# A nanobody interface with a plant peptidylprolyl isomerase

The starting design is a 125-residue nanobody that meets its target, a peptidylprolyl isomerase from a flowering plant, through CDR2 and CDR3.

Target sequence: MGVEKQVIRPGTGPKPTPGQTVTVHCTGYGKNGDLSEKFWSTKDPGQQPFSFQIGKGSVIKGWDEGVMGMQVAEVARLRVLFHQTLNPFQVYLVVLQLHI

Starting design: QVQLVESGGGSVQAGGSLRLSCAASGKFSSFKAVGWFRQAPGKEREGVAALYTSFGETYYADSVKGRFTVSLDNAKNTVYLQMNSLKPEDTALYYCAAMKRFSPSWIDPDDFDYWGQGTQVTVSA

A model of the two together, with the target as the first chain:
């Protein structure tokens, strides 16, 4: 339930409001439940910053709630609890908020 | 080339159930996500349900939550959509789709790389 945020580097700008398009760099960890294993990064070769309309439920769990609480230029670790059929597990999203 | 083939569509009365199946020429476990989309006449294709293979999370459109269940059987290499409590509004051509490159956006058809031809579901009052 919910998203826990750990600020790594504080931001100085505003927070997004629902419906705004936000653009982030992000690295996701927790491949097959292993928090040391990356499953995706916008910084991988061939990837690009990811843009989405915040607050629309159009993205995977944790992004709307977690990124909504971030300031521009903030770097944060978002801890998201995912539930599989068999076992719950956690995913860390390291988010670098680039543009609102 | 990955080919996706849907089956299990048909006609059913309101309140009934159907189970759609999707078979693939490649293993579903090699994709980042699998999903179901639908398109009614005169409407845009819309996301119905998706399953992310690496972490097992499922997502559903608000209009189908509690009624539809997406699942993956790795042993049979088949994705299912169980549709219960069907309504006339669920009448549409249903597509199976697979995501090759990870995207956090489960609902956007543009983020899915492979598509089936669709199977018709018709729900009469």
């Amino acid at each position: 339930m919910g998203v826990e945020k750990q600020v790594i580097r504080p931001g100085t700008g505003p927070k997004p409001t629902p419906g705004q398009t936000v653009t982030v760099h992000c690295t996701g960890y927790g491949k097959n439940g292993d928090l040391s294993e990356k499953f995706w990064s916008t910084k991988d070769p061939g990837q690009q910053p990811f843009s989405f309309q915040i607050g629309k439920g159009s993205v995977i769990k944790g992004w709307d709630e977690g990124v909504m609480g971030m300031q521009v230029a903030e770097v944060a670790r978002l801890r998201v609890l995912f539930h599989q059929t068999l076992n719950p597990f956690q995913v860390y999203l390291v988010v670098l908020q680039l543009h609102i | 080339q990955v080919q996706l083939v849907e089956s299990g569509g048909g006609s059913v009365q309101a309140g009934g159930s159907l189970r759609l199946s999707c078979a693939a020429s490649g293993k579903f476990s090699s994709f980042k996500a699998v999903g179901w989309f639908r398109q009614a006449p005169g409407k845009e294709r819309e996301g119905v349900a998706a399953l992310y293979t690496s972490f097992g999370e499922t997502y559903y459109a608000d209009s189908v939550k509690g009624r539809f269940t997406v699942s993956l059987d790795n042993a049979k290499n088949t994705v299912y959509l169980q549709m219960n409590s069907l309504k006339p509004e669920d009448t549409a051509l249903y597509y199976c789709a697979a995501m090759k490159r990870f995207s956090p956006s489960w609902i956007d058809p543009d983020d899915f790389d492979y598509w089936g031809q669709g199977t018709q579901v018709t729900v009469s009052a």

Numbering is sequential along each chain and follows no antibody scheme. In CDR3, binder F102 and P104 lie against an aromatic patch made of target F39, W40, F50 and W63, while binder W106 and I107 follow the target loop around S58. CDR2 reaches target N32, I60, K61 and F82. All structures and binding outcomes here are computed predictions, and none has been measured.

## CDR3 and its CDR2 neighbours

Design 1 carries P104L+W106N. Binder P104 nestles among target W40, F50, I60 and W63, with a backbone hydrogen bond to I60. Binder W106 touches target V59 and hydrogen-bonds to the backbone of G57 and S58. In the prediction, the pair seems to hurt binding. The binder cannot be placed reliably, perhaps because both ring side chains help it fit, and the starting design remains the parent.

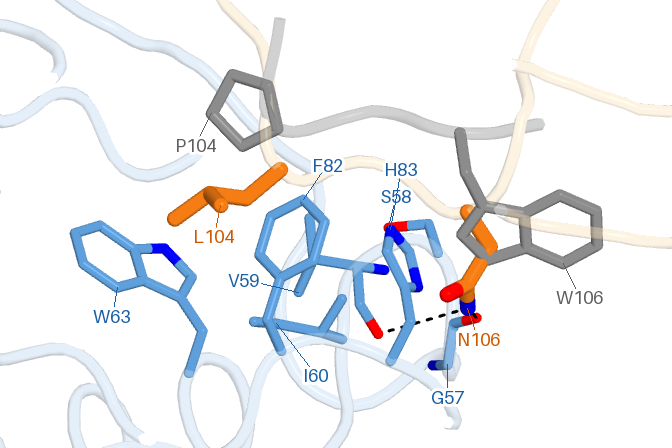
P104L+W106N near target G57, S58, V59, I60 and W63, with old side chains gray, new ones orange and target residues blue. Each close-up shows one of several predicted models, with close polar atoms joined by dashes; the text follows the consensus of the predictions, so the two can differ.

Design 2 makes the single edit P104Q, replacing the proline in the aromatic patch. This binder is predicted to stick to the target far worse than the parent. No dependable pose emerges. Glutamine probably suits the nonpolar surroundings poorly, and it lacks the ring that restrains the loop backbone.

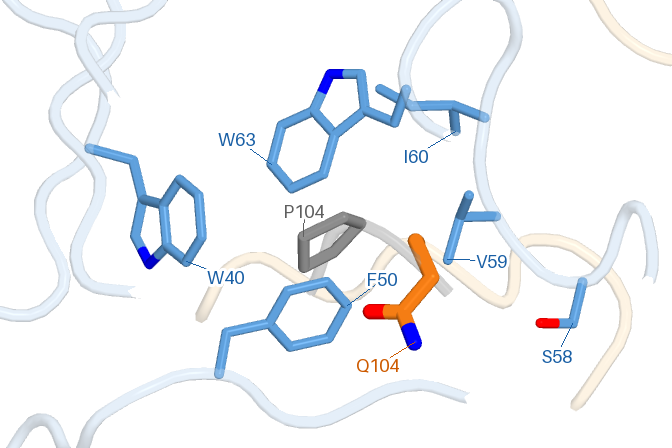
P104Q among target W40, F50, I60 and W63.

Design 3 carries R101V+S103Q. Binder R101 only grazes target G46 and Q47, and binder S103 grazes target F50. The computed call is no real difference, so the parent stays. V101 still brushes target Q47 and Q103 hydrogen-bonds to it, but a bond at the rim may gain little over one to water.

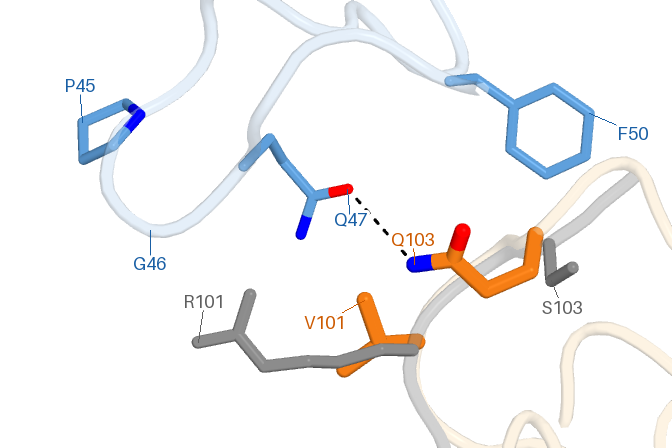
R101V+S103Q beside target P45, G46, Q47 and F50.

Design 4 carries Y59D+P104L, replacing the proline and a tyrosine that rests on target I60 and K61 and hydrogen-bonds to the K61 backbone. The modelled association deteriorates sharply, leaving no trustworthy pose. A short, charged aspartate would cover these residues poorly, although its effect cannot be separated from that of P104L.

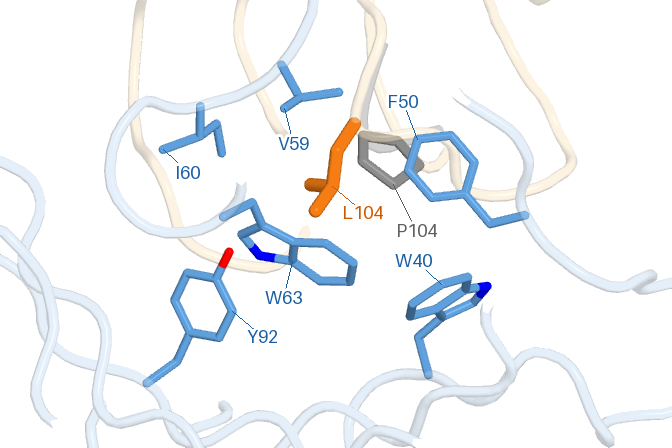
P104L with target W40, F50, I60 and W63.

Design 5 carries F102D+S105N. Binder F102 lies against target F39 and W40, while binder S105 lightly brushes target F50, S58 and V59. Bearing these edits, the binder is expected to bind much less strongly. Its placement is uncertain, but a carboxylate facing aromatic rings is a plausible cause.

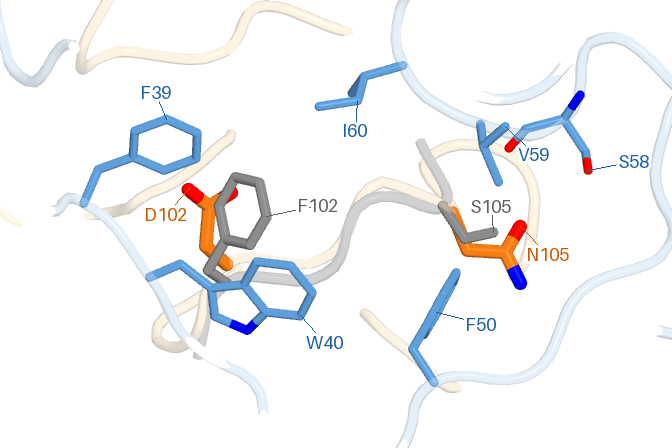
F102D+S105N, overlaid on the earlier design's pose, near target F39, W40, F50 and S58.

Design 6 carries S54H+P104E. Binder S54 shares a backbone hydrogen bond with target N32, and binder P104 occupies the aromatic patch. These edits seem to hurt predicted binding badly. No reliable complex results. Burying a charge at 104 is probably costly, though S54H may also contribute.

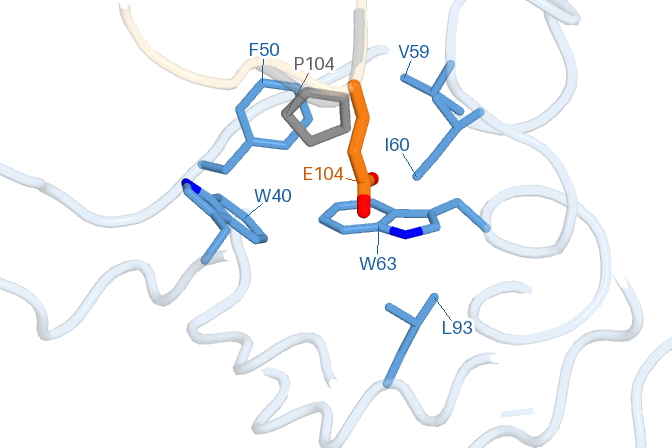
P104E, overlaid on the earlier design's pose, among target W40, F50, I60 and W63.

## The CDR2 face

Design 7 carries Y52M+S54L, changing binder residues that contact target I60 and N32, respectively. This binder is predicted to stick better than the parent, and it becomes the new parent. M52 keeps the contact with target I60, while L54 trades the hydrogen bond for contact with target F39. Leucine's nonpolar surface plausibly suits that ring, but this design alone cannot divide the credit.

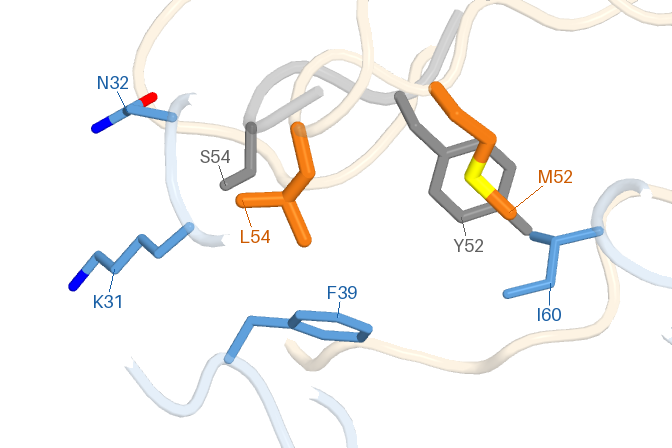
Y52M+S54L with target K31, N32, F39 and I60.

Design 8 applies E57S to a glutamate that lies along target F82. The computed call is much worse, and the binder has no well-defined position. Serine may be too short to cover the ring, or the lost charge may matter.

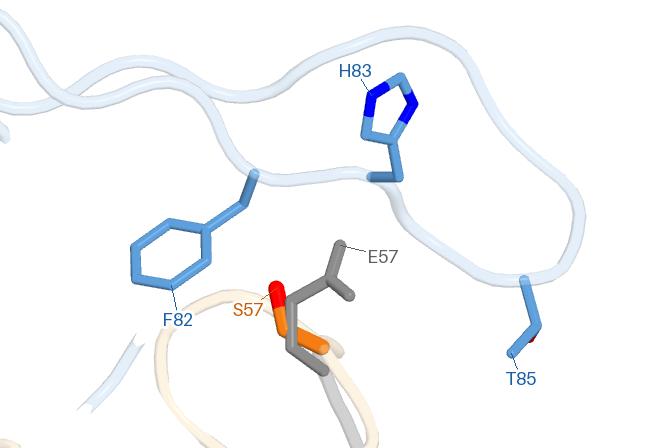
E57S beside target F82, H83 and T85.

## CDR3 between the aromatic patch and the target loop

Design 9 carries F102Q+S105F. Binder F102 contacts target F39 and W40. In this parent, binder S105 sits against target F50 and hydrogen-bonds to the backbone of target S58. With these edits, the modelled association deteriorates greatly. The new contacts cannot be assigned; a lost ring at 102, or crowding and a lost hydroxyl at 105, could be responsible.

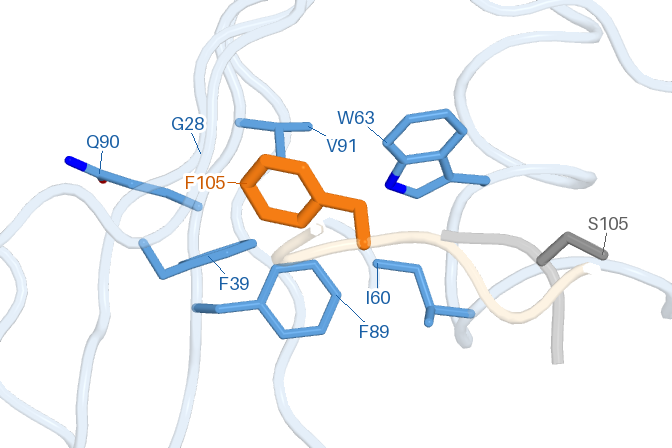
S105F, overlaid on the earlier design's pose, near target F39, I60, W63 and F89.

Design 10 carries F102Y+W106H, exchanging the binder rings that meet target F39 and W40 and the target stretch from G57 to V59. The binder is expected to bind far less strongly, and no credible pose is found. Aromatic character alone appears insufficient: the added hydroxyl, the smaller histidine or both may spoil the fit.

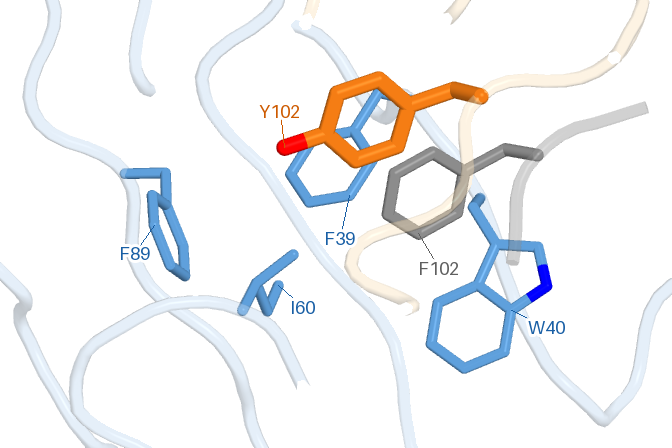
F102Y, overlaid on the earlier design's pose, with target F39, W40, I60 and F89.

Design 11 applies I107N to an isoleucine resting against target S58. The edit seems to help predicted binding and is carried forward, making the parent Y52M+S54L+I107N. N107 touches the same serine, so the contacts do not explain the gain. An amide may simply suit this polar neighbour better.

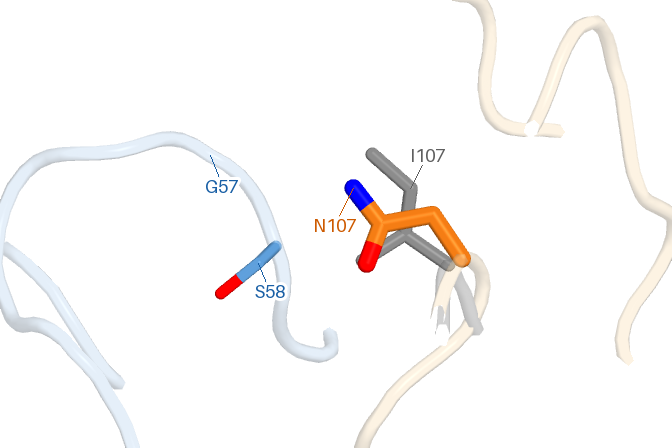
I107N beside target G57 and S58.

Design 12 carries S103G+N107S. Binder S103 skims target F50, and binder N107 contacts target S58. This binder is predicted to stick far worse than the parent. G103 makes no consistent contact, yet S107 hydrogen-bonds to the backbone of target S58 and binder F55 gains contact with target Q90. These contacts do not account for the drop, which might reflect glycine loosening CDR3 or the loss of asparagine.

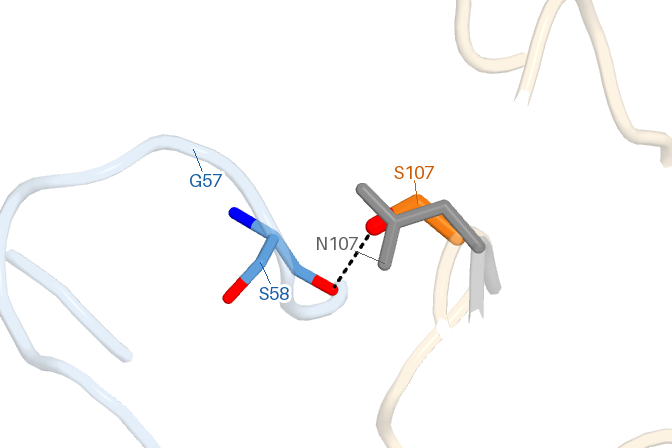
N107S beside target G57 and S58.

## Around target F39, I60 and F82

Design 13 makes the edit M52Y, restoring tyrosine where methionine touches target I60. The computed call is about the same, and the parent keeps M52. Y52 also contacts target I60. Elsewhere, binder L54 gains contact with target K31, and binder S105 loses its hydrogen bond to target S58. Either side chain appears to serve at 52, which points to S54L as the useful edit in design 7.

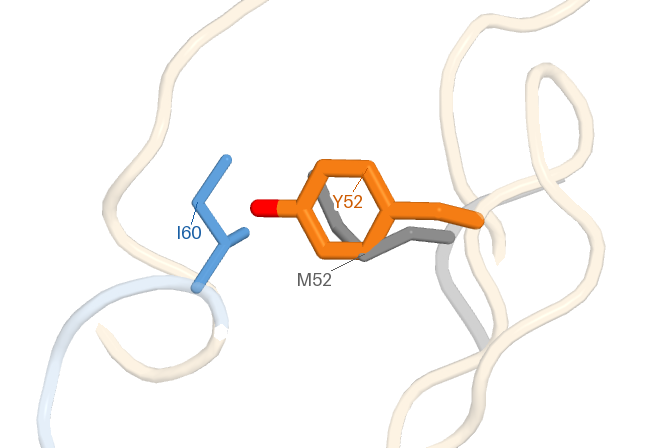
M52Y next to target I60.

Design 14 carries E57K+F102M. Binder E57 lies along target F82 and, in this parent, hydrogen-bonds to the backbone of target H83. Binder F102 meets target F39 and W40. The modelled association deteriorates severely, with no dependable placement. Reversing the charge could break that bond, and methionine may be a poor substitute for a flat ring.

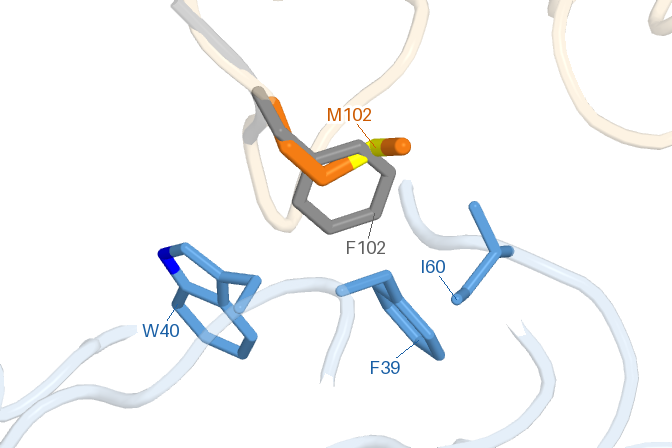
F102M, overlaid on the earlier design's pose, with target F39, W40 and I60.

Design 15 applies L54S to the leucine against target F39. Bearing this edit, the binder is expected to bind less strongly. S54 holds no stable contact and does not recover its original bond to target N32. This isolated reversal supports the inference that covering target F39 with leucine is useful.

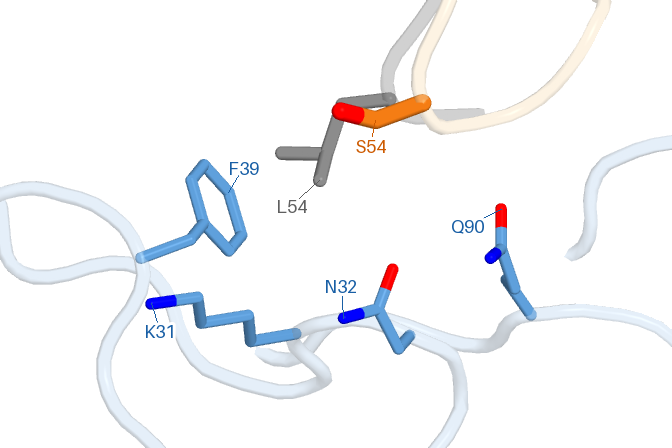
L54S near target K31, N32, F39 and Q90.

Design 16 carries F55L+F102L. In the parent, binder F55 bridges target F39 and F82, and binder F102 bridges target F39 and W40. The pair seems to hurt predicted binding greatly. The pose is unresolved, but since leucine is also hydrophobic, ring shape or size probably matters at one or both positions.

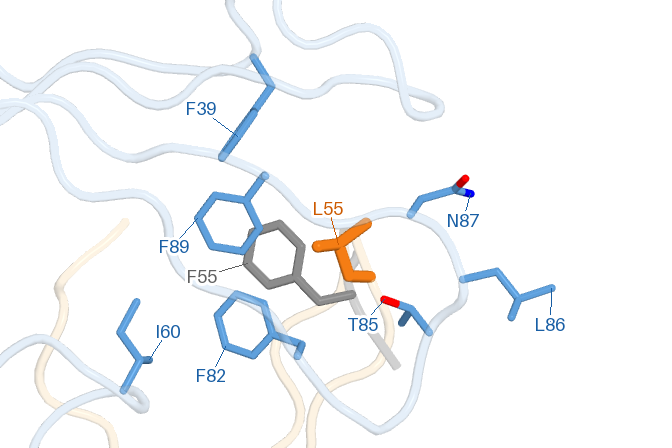
F55L among target F39, I60, F82 and F89.

Design 17 carries M52Y+P104M. Binder M52 touches target I60, while binder P104 sits against target W40, F50 and W63 and hydrogen-bonds to the I60 backbone. This binder is predicted to stick far worse than the parent and cannot be positioned with confidence. Because M52Y alone changes little, P104M is the likely cause, suggesting that a flexible nonpolar chain cannot replace the compact proline ring.

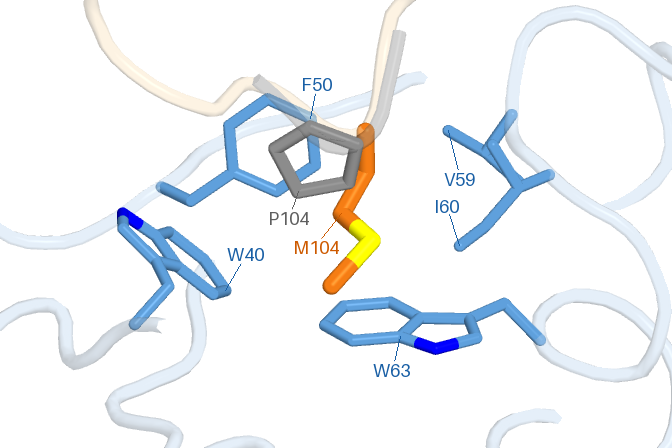
P104M among target W40, F50, V59, I60 and W63.

## The interface as a whole

The best design overall is design 11, which differs from the start by Y52M+S54L+I107N. Its predicted binding is far better than that of the starting design, although its interface is modelled with only moderate confidence.

Final design: QVQLVESGGGSVQAGGSLRLSCAASGKFSSFKAVGWFRQAPGKEREGVAALMTLFGETYYADSVKGRFTVSLDNAKNTVYLQMNSLKPEDTALYYCAAMKRFSPSWNDPDDFDYWGQGTQVTVSA

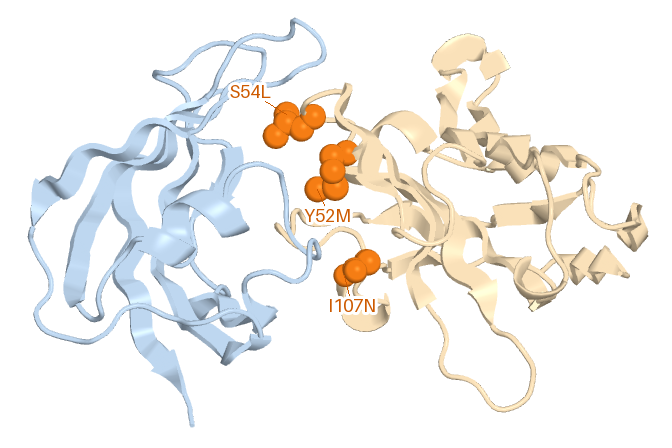
The final complex, with the target pale blue, the binder pale orange and the side chains that differ from the start as orange spheres.

The predictions favor a binder that presents F102 and P104 to the target's aromatic patch. Every design that replaces either fares worse, although only P104Q tests one of them alone. They also favor keeping a small S105 and a large W106, which hydrogen-bond to the backbone of the target loop, but that evidence comes from paired edits. Beside target S58, polar asparagine at binder position 107 is preferred to isoleucine.

In CDR2, the predictions favor nonpolar leucine at 54 against target F39 and glutamate at 57 against target F82 and H83, with serine poorer at both. The aromatic binder residues F55 and Y59 appear worth keeping, though neither is tested alone. Position 52 accepts methionine or tyrosine, and the CDR3 rim tolerates R101V+S103Q. The changes to avoid are polar or charged side chains facing the aromatic patch, even seemingly conservative replacements of the binder's rings there, and the combination S103G+N107S.